Binder design against a Toprim domain-containing protein

The target is a Toprim domain-containing protein from a Thermoplasmata archaeon, and the sequence may cover just one of its domains.

Target sequence: MTRSRDQDRLDFIERLLDELREREADVAIIVEGSRDVTSLEALDVPGPIIKINVGSSLLNFCESVAREYASFIILTDWDRTGKQLAVRLEELLRSTGAEVNVIFRRRLGGSLPYQIHDVESIHGHVERLRNAVGIKERRPPPG

Starting minibinder: MTKIEIINAGLKAFGVDAEFKVEGGKVYFKHDGKWEEMKDPSDGQFALAFHLQDKILKKGKSEEEAEEFFDVLEYLQELMEEIYEEIQ

The two are predicted to dock like this:
């Protein structure tokens, strides 16, 4: 049997998720909210995964996380607001001397159906692909 | 140029041996000698991402070069969505 289109989509996104899973332990992922953290954790992506602190300025947030980590992957939403936020985070984090990966967000976003605009929805999308090809949802490993 | 022609020019510019066509109000994608229907915009958008990824991810590309490739990819994906809006 030839490989189905759903299998190609699943393999593509799982390979990207594997890059997150296999990243160095001191590389922090920045997301917009707690539901994004939950989505990534359900996909077996380990911490540190840090949501933006809405109780402080973006500059204060970036300075705070840059005291603890030197390398970041930005995973804000793929709508207009999330794109603008990614640009601001990149600028502010780099001003502290941190290494910032903004390319991963674009790689992941380009592989998603046009209806999916946020990190929160990725877990559900992967589950749908797994069901279509007969693979059960992966569970987070213990600790 | 039509939107489908722009998309195909993009594939050619990146050295991808594939093409799209619009026929009978439907979008088709040719790869490995076979035509396959792209039933909605996400099928075509994924085909673009899938077949361009090696060109975008090449070793030795600067971050600026990678950003430029993703600008092109996202533009072609936008055109794909617009094609489906037009053929409704």

All structures and binding outcomes here are computed by a model, and none has been measured.

1. E67F + E74D leaves predicted binding unchanged. In the binder's third helix, Glu67 rests on the target's Ile103, close to the like-charged Glu90. Phe67 removes that repulsion and extends the packing to Val102 and Arg106, while the shorter Asp74 preserves the salt bridge to Arg106. The binder's Ala66 comes off Ile103, however, which may offset the gains. The starting design stays.

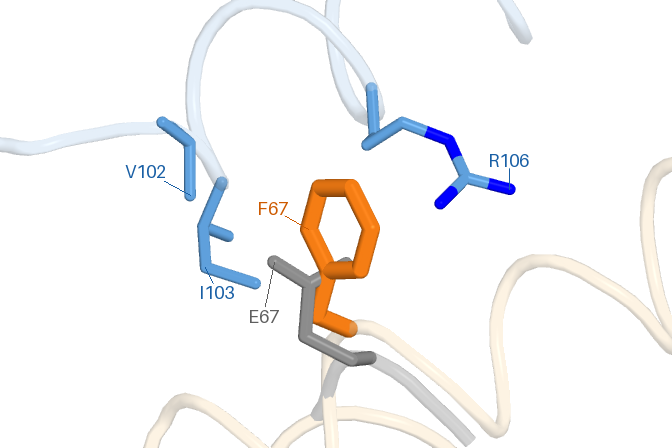
E67F beside target Val102, Ile103 and Arg106, with the old side chain in gray, the new one in orange and target residues in blue. Here and below, any dashes link polar atoms that lie close in one sampled model; only those that persist from model to model count as bonds in the text.

2. Q53A + Q77L is expected to reduce affinity. Ala53, in the second helix, still touches the target's Phe12. In the third helix, Gln77 hydrogen-bonds to the backbone of target Gly110, which a leucine side chain cannot do, and Leu77 finds no lasting contact. That loss is a plausible cause, although packing also shifts elsewhere: binder Ile56 gains Phe12 and Arg107, while binder Leu57 loses Arg107. Neither edit is kept.

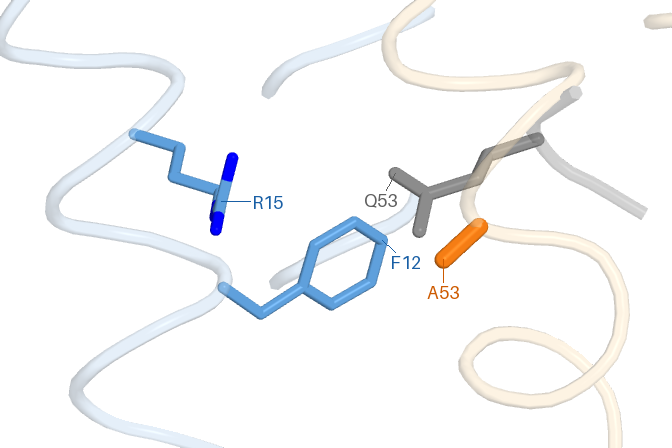
Q53A with target Phe12 and Arg15.

3. With M38L + D71S, predicted affinity decreases sharply, and the candidate is dropped. Binder residue 38 lies in a loop and only grazes the target's Arg5 as either methionine or leucine. The clearer change is in the third helix, where Asp71 forms a salt bridge with target Arg106 and the neutral Ser71 hardly reaches it. This suggests that the arginine needs an acidic partner here.

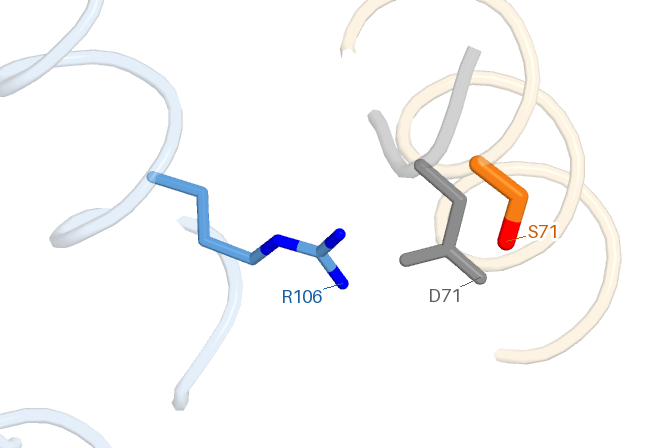
D71S next to target Arg106.

4. S42I + F70W is much less likely to bind, by the model, and is discarded. Ser42, in the second helix, makes a backbone hydrogen bond to the target's Arg9 and nestles against Pro113 and Tyr114. Binder Phe70 lies on Ile103, Arg106 and Arg107. Both replacements add bulk and could crowd these sites, but the model cannot place the candidate reliably, so there are no new contacts to interpret.

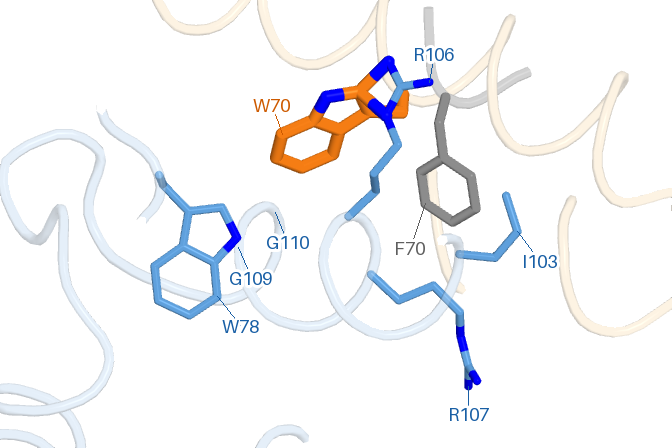
F70W among target Trp78, Ile103, Arg106, Arg107 and Gly110.

5. Predicted binding is improved by F70L + E81L. Leu70 covers the same target residues as the phenylalanine did. Farther along the third helix, Glu81 only brushes the target's Tyr114, whereas Leu81 packs against it. A nonpolar side chain suits an aromatic ring, so this new contact is the likelier source of the gain, though the edits are not tested apart. The candidate becomes the best design so far.

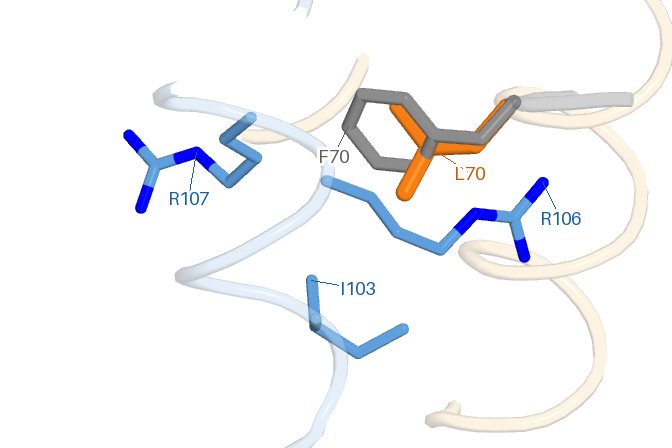
F70L against target Ile103, Arg106 and Arg107.

6. F46R + E67A is predicted to be very harmful, and neither edit goes forward. Phe46, in the second helix, lies across the target's Asp8, Arg9 and Phe12. Arg46 abandons Asp8 and Phe12 for Ser111, Leu112 and Pro113, and puts a positive charge beside Arg9. Binder Ser42 loses its backbone hydrogen bond to Arg9, and Ala67 gives up most of its contact with Ile103. Lost aromatic packing and added repulsion probably both contribute.

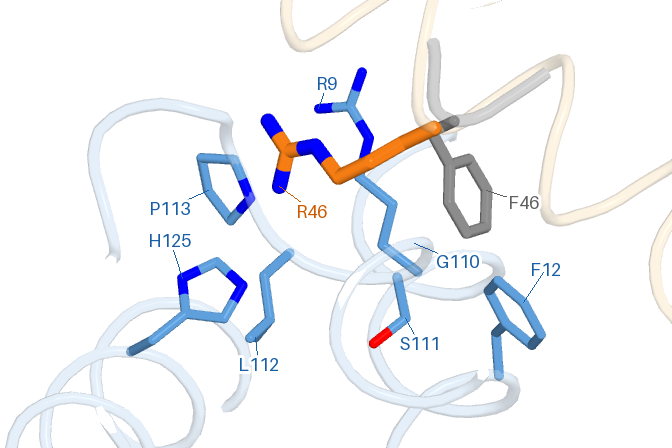
F46R with target Arg9, Phe12, Ser111, Leu112 and Pro113.

7. The model predicts E63S + E67R to be harmless, but no better than the best design so far, which stands. In the third helix, Ser63 gives up Glu63's salt bridge to the target's Arg94 and most of its packing on Ile103. Arg67 pairs with Glu90 but also approaches Arg94 and Arg106. Because this patch of the target mixes charges, the candidate seems to trade one set of attractions and repulsions for another.

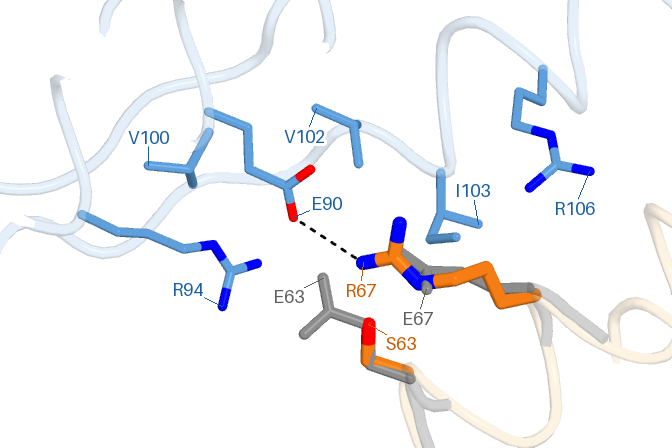
E63S + E67R near target Glu90, Arg94, Ile103 and Arg106.

8. Predicted affinity holds steady with F50V + L57M, both in the second helix. The smaller Val50 still meets the target's Phe12, and Met57 lies along Arg107 as the leucine does. With those contacts preserved, neither position appears to depend on one exact hydrophobic shape. The edits are not adopted.

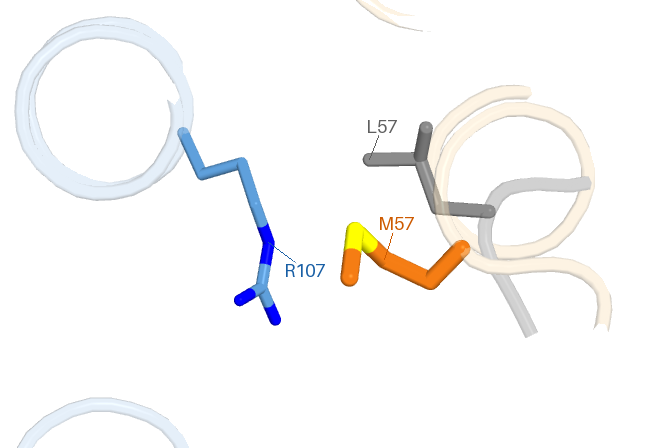
L57M alongside target Arg107.

9. For Q53N + L70I, predicted binding is reduced. In the best design so far, Gln53 packs against the target's Arg107 and hydrogen-bonds to its backbone. The shorter Asn53 loses this hold and touches Phe12 instead. Ile70 keeps the leucine's partners, though its branching near the backbone may fit the helix less well, and binder Glu63 slips off Ile103. The pair is set aside.

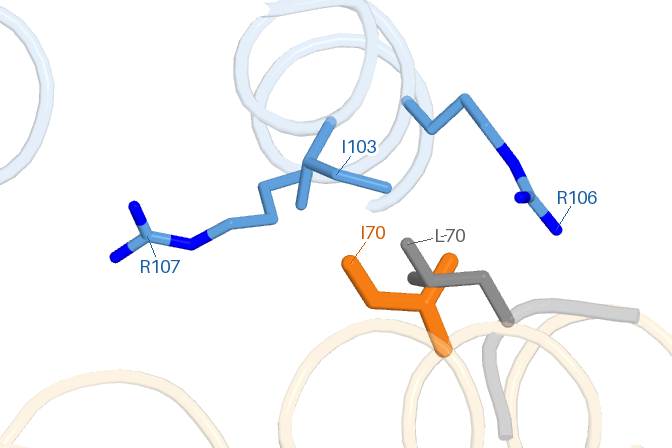
L70I with target Ile103, Arg106 and Arg107.

10. L57D + E74D has no clear effect on predicted affinity and is not kept. Asp57 exchanges packing on the target's Arg107 for a salt bridge, and Asp74 again stays paired with Arg106. Arginine offers both a nonpolar stem and a charged tip, which may be why either chemistry serves at binder position 57.

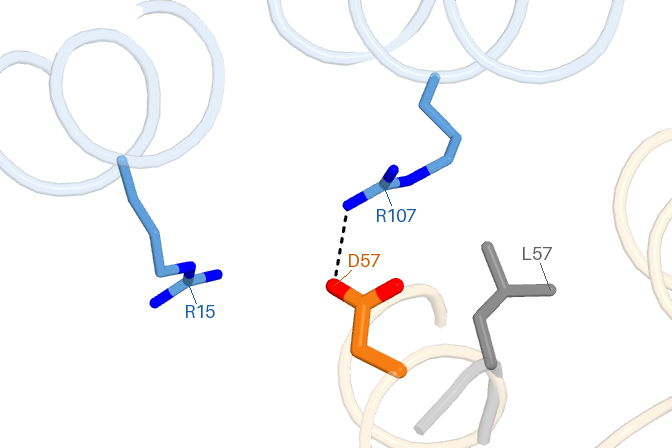
L57D with target Arg15 and Arg107.

11. Q53I + L70F is expected to enhance affinity. Ile53 gives up the glutamine's hydrogen bond but packs on the target's Phe12 and Arg107 together, which neither alanine nor asparagine did. Phe70 returns against Arg106 and Arg107, and binder Glu67 gains a salt bridge to Arg106. A hydrophobic residue spanning the ring and the arginine stem is a plausible explanation. This is now the best design so far, and it shows that the predicted gain over the start does not require Leu70.

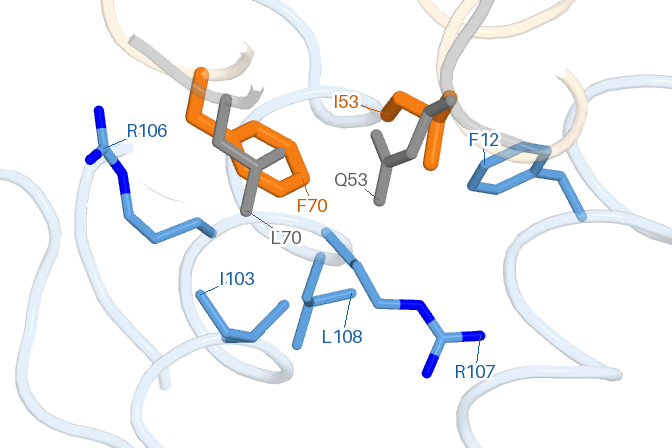
Q53I + L70F among target Phe12, Ile103, Arg106 and Arg107.

12. Predicted affinity decreases steeply with E36K + L81W, so the candidate is rejected. Glu36, on the binder's third strand, forms a salt bridge with the target's Arg5, which a lysine would be expected to repel. Tryptophan may also be too large for Leu81's place against Tyr114. The model finds no dependable binding arrangement, leaving both explanations tentative.

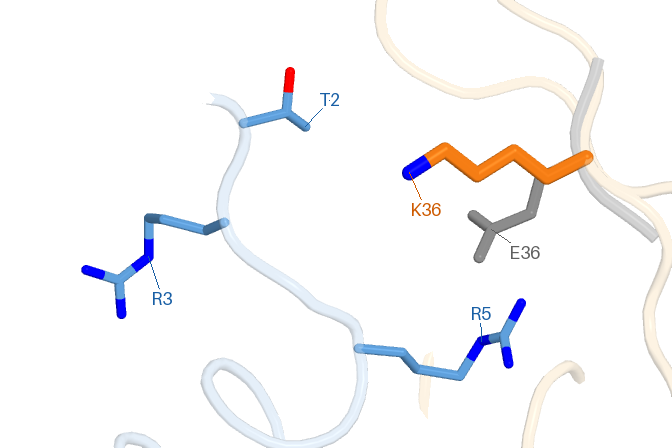
E36K, overlaid on the earlier design's pose, near target Thr2, Arg3 and Arg5.

13. E63D + E67N is predicted to be helpful. Asp63 retains the glutamate's salt bridge to the target's Arg94 and its packing on Ile103, and remains near Glu90. Asn67 replaces packing on Ile103 and a salt bridge to Arg106 with side-chain and backbone hydrogen bonds to that arginine. Shorter polar residues may fit this mixed-charge patch better, but the contacts only partly explain the gain, since binder Asp54 also loses a salt bridge to Arg15. Both edits join the best design so far.

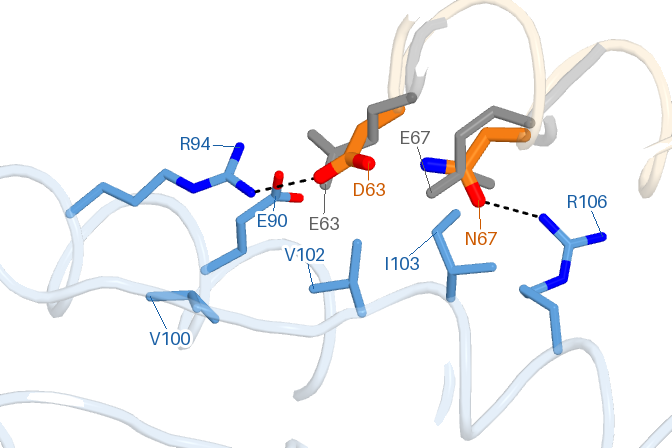
E63D + E67N with target Glu90, Arg94, Ile103 and Arg106.

14. By the model, P41W + Q77H is far less likely to bind, and it goes no further. Trp41, in the second helix, packs on the target's Tyr114 as the proline does, but neighbouring Ser42 loses that contact. His77 fails to reproduce the glutamine's hydrogen bond to Gly110, and binder Phe70 loses its backbone bond to Arg106. A few contacts gained elsewhere apparently do not compensate.

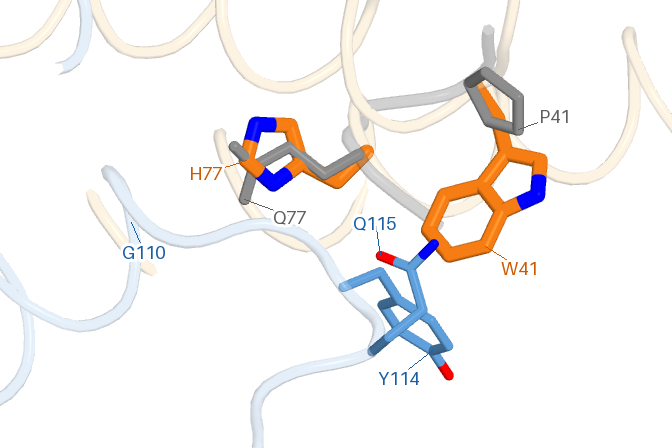
P41W + Q77H near target Gly110, Tyr114 and Gln115.

15. F46M + D63Y reduces predicted binding and is not carried forward. Like the arginine earlier, Met46 leaves the target's Asp8 and Phe12 for Ser111, Leu112 and Pro113, and binder Ser42 again loses its bond to Arg9. Tyr63 trades the Arg94 salt bridge for hydrogen bonds to the backbone of Val100 and Val102. Since that bridge was dispensable in candidate 7, the loss of Phe46 is the stronger suspect.

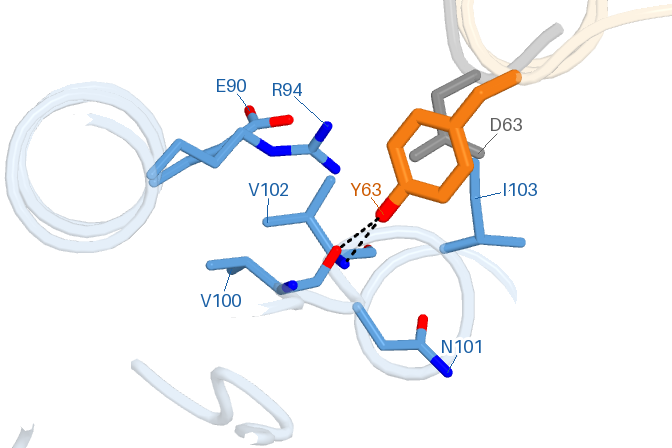
D63Y among target Glu90, Arg94, Val100, Val102 and Ile103.

16. Predicted affinity decreases with I7V + Q77M. Residue 7, in the binder's first helix, has no steady contact with the target before or after, although an effect on the fold is possible. Met77, like leucine and histidine, misses the hydrogen bond to target Gly110. Binder Ile53 also loses Arg107, and Glu74 loses a salt bridge to Lys83. The best design so far is retained.

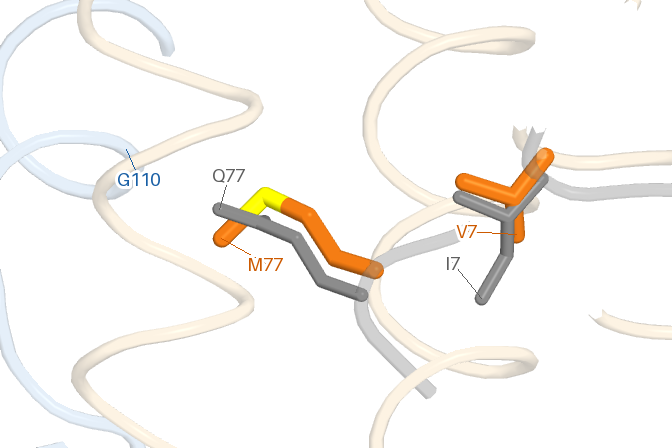
I7V + Q77M, with target Gly110.

The best design overall is candidate 13, which differs from the start by Q53I + E63D + E67N + E81L. Its predicted binding is greatly improved, and the model is confident in its interface.

Final sequence: MTKIEIINAGLKAFGVDAEFKVEGGKVYFKHDGKWEEMKDPSDGQFALAFHLIDKILKKGKSDEEANEFFDVLEYLQELMLEIYEEIQ

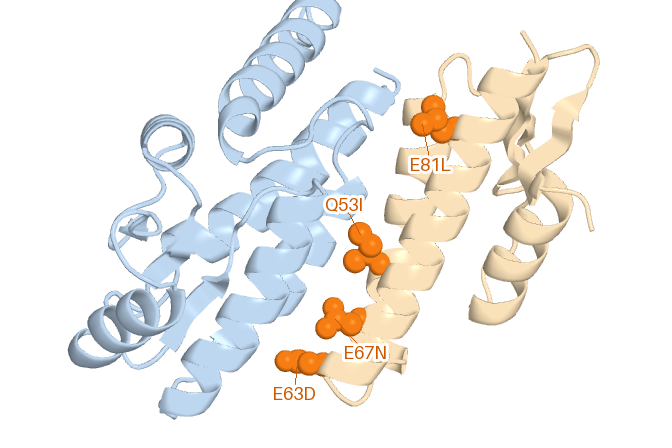
The final complex, with the target in pale blue, the binder in pale orange and side chains that differ from the start as orange spheres.

The predictions favor a binder that covers the target's exposed nonpolar surfaces and pairs acids with its arginines. Because every candidate combines edits, the preferences at single positions are inferences. For packing, they favor Phe46 over the target's Asp8, Arg9 and Phe12, Ile53 between Phe12 and Arg107, phenylalanine or leucine at 70 against Ile103, Arg106 and Arg107, and Leu81 on Tyr114. Compact Pro41 and Ser42 complete the contact with that tyrosine.

Among the binder's polar residues, the predictions favor keeping Glu36 on the target's Arg5, the untested Asp43 on Arg5 and Arg9, and Asp71 with an acid at 74 on Arg106. Asp63 and Asn67 together suit the patch around Arg94 and Arg106. Gln77 appears to be needed for the Gly110 backbone, as every candidate replacing it has lower predicted affinity. Positions 50, 57, 63 and 67 tolerate some variety, though extra contacts there need not help.

The model's results argue against positive charges facing Arg5 or Arg9, removing the acid at 71, replacing Phe46, and shortening residue 53 to alanine or asparagine. They also discourage added bulk at the snug sites: each candidate with tryptophan at 41, 70 or 81 is predicted to bind much more weakly.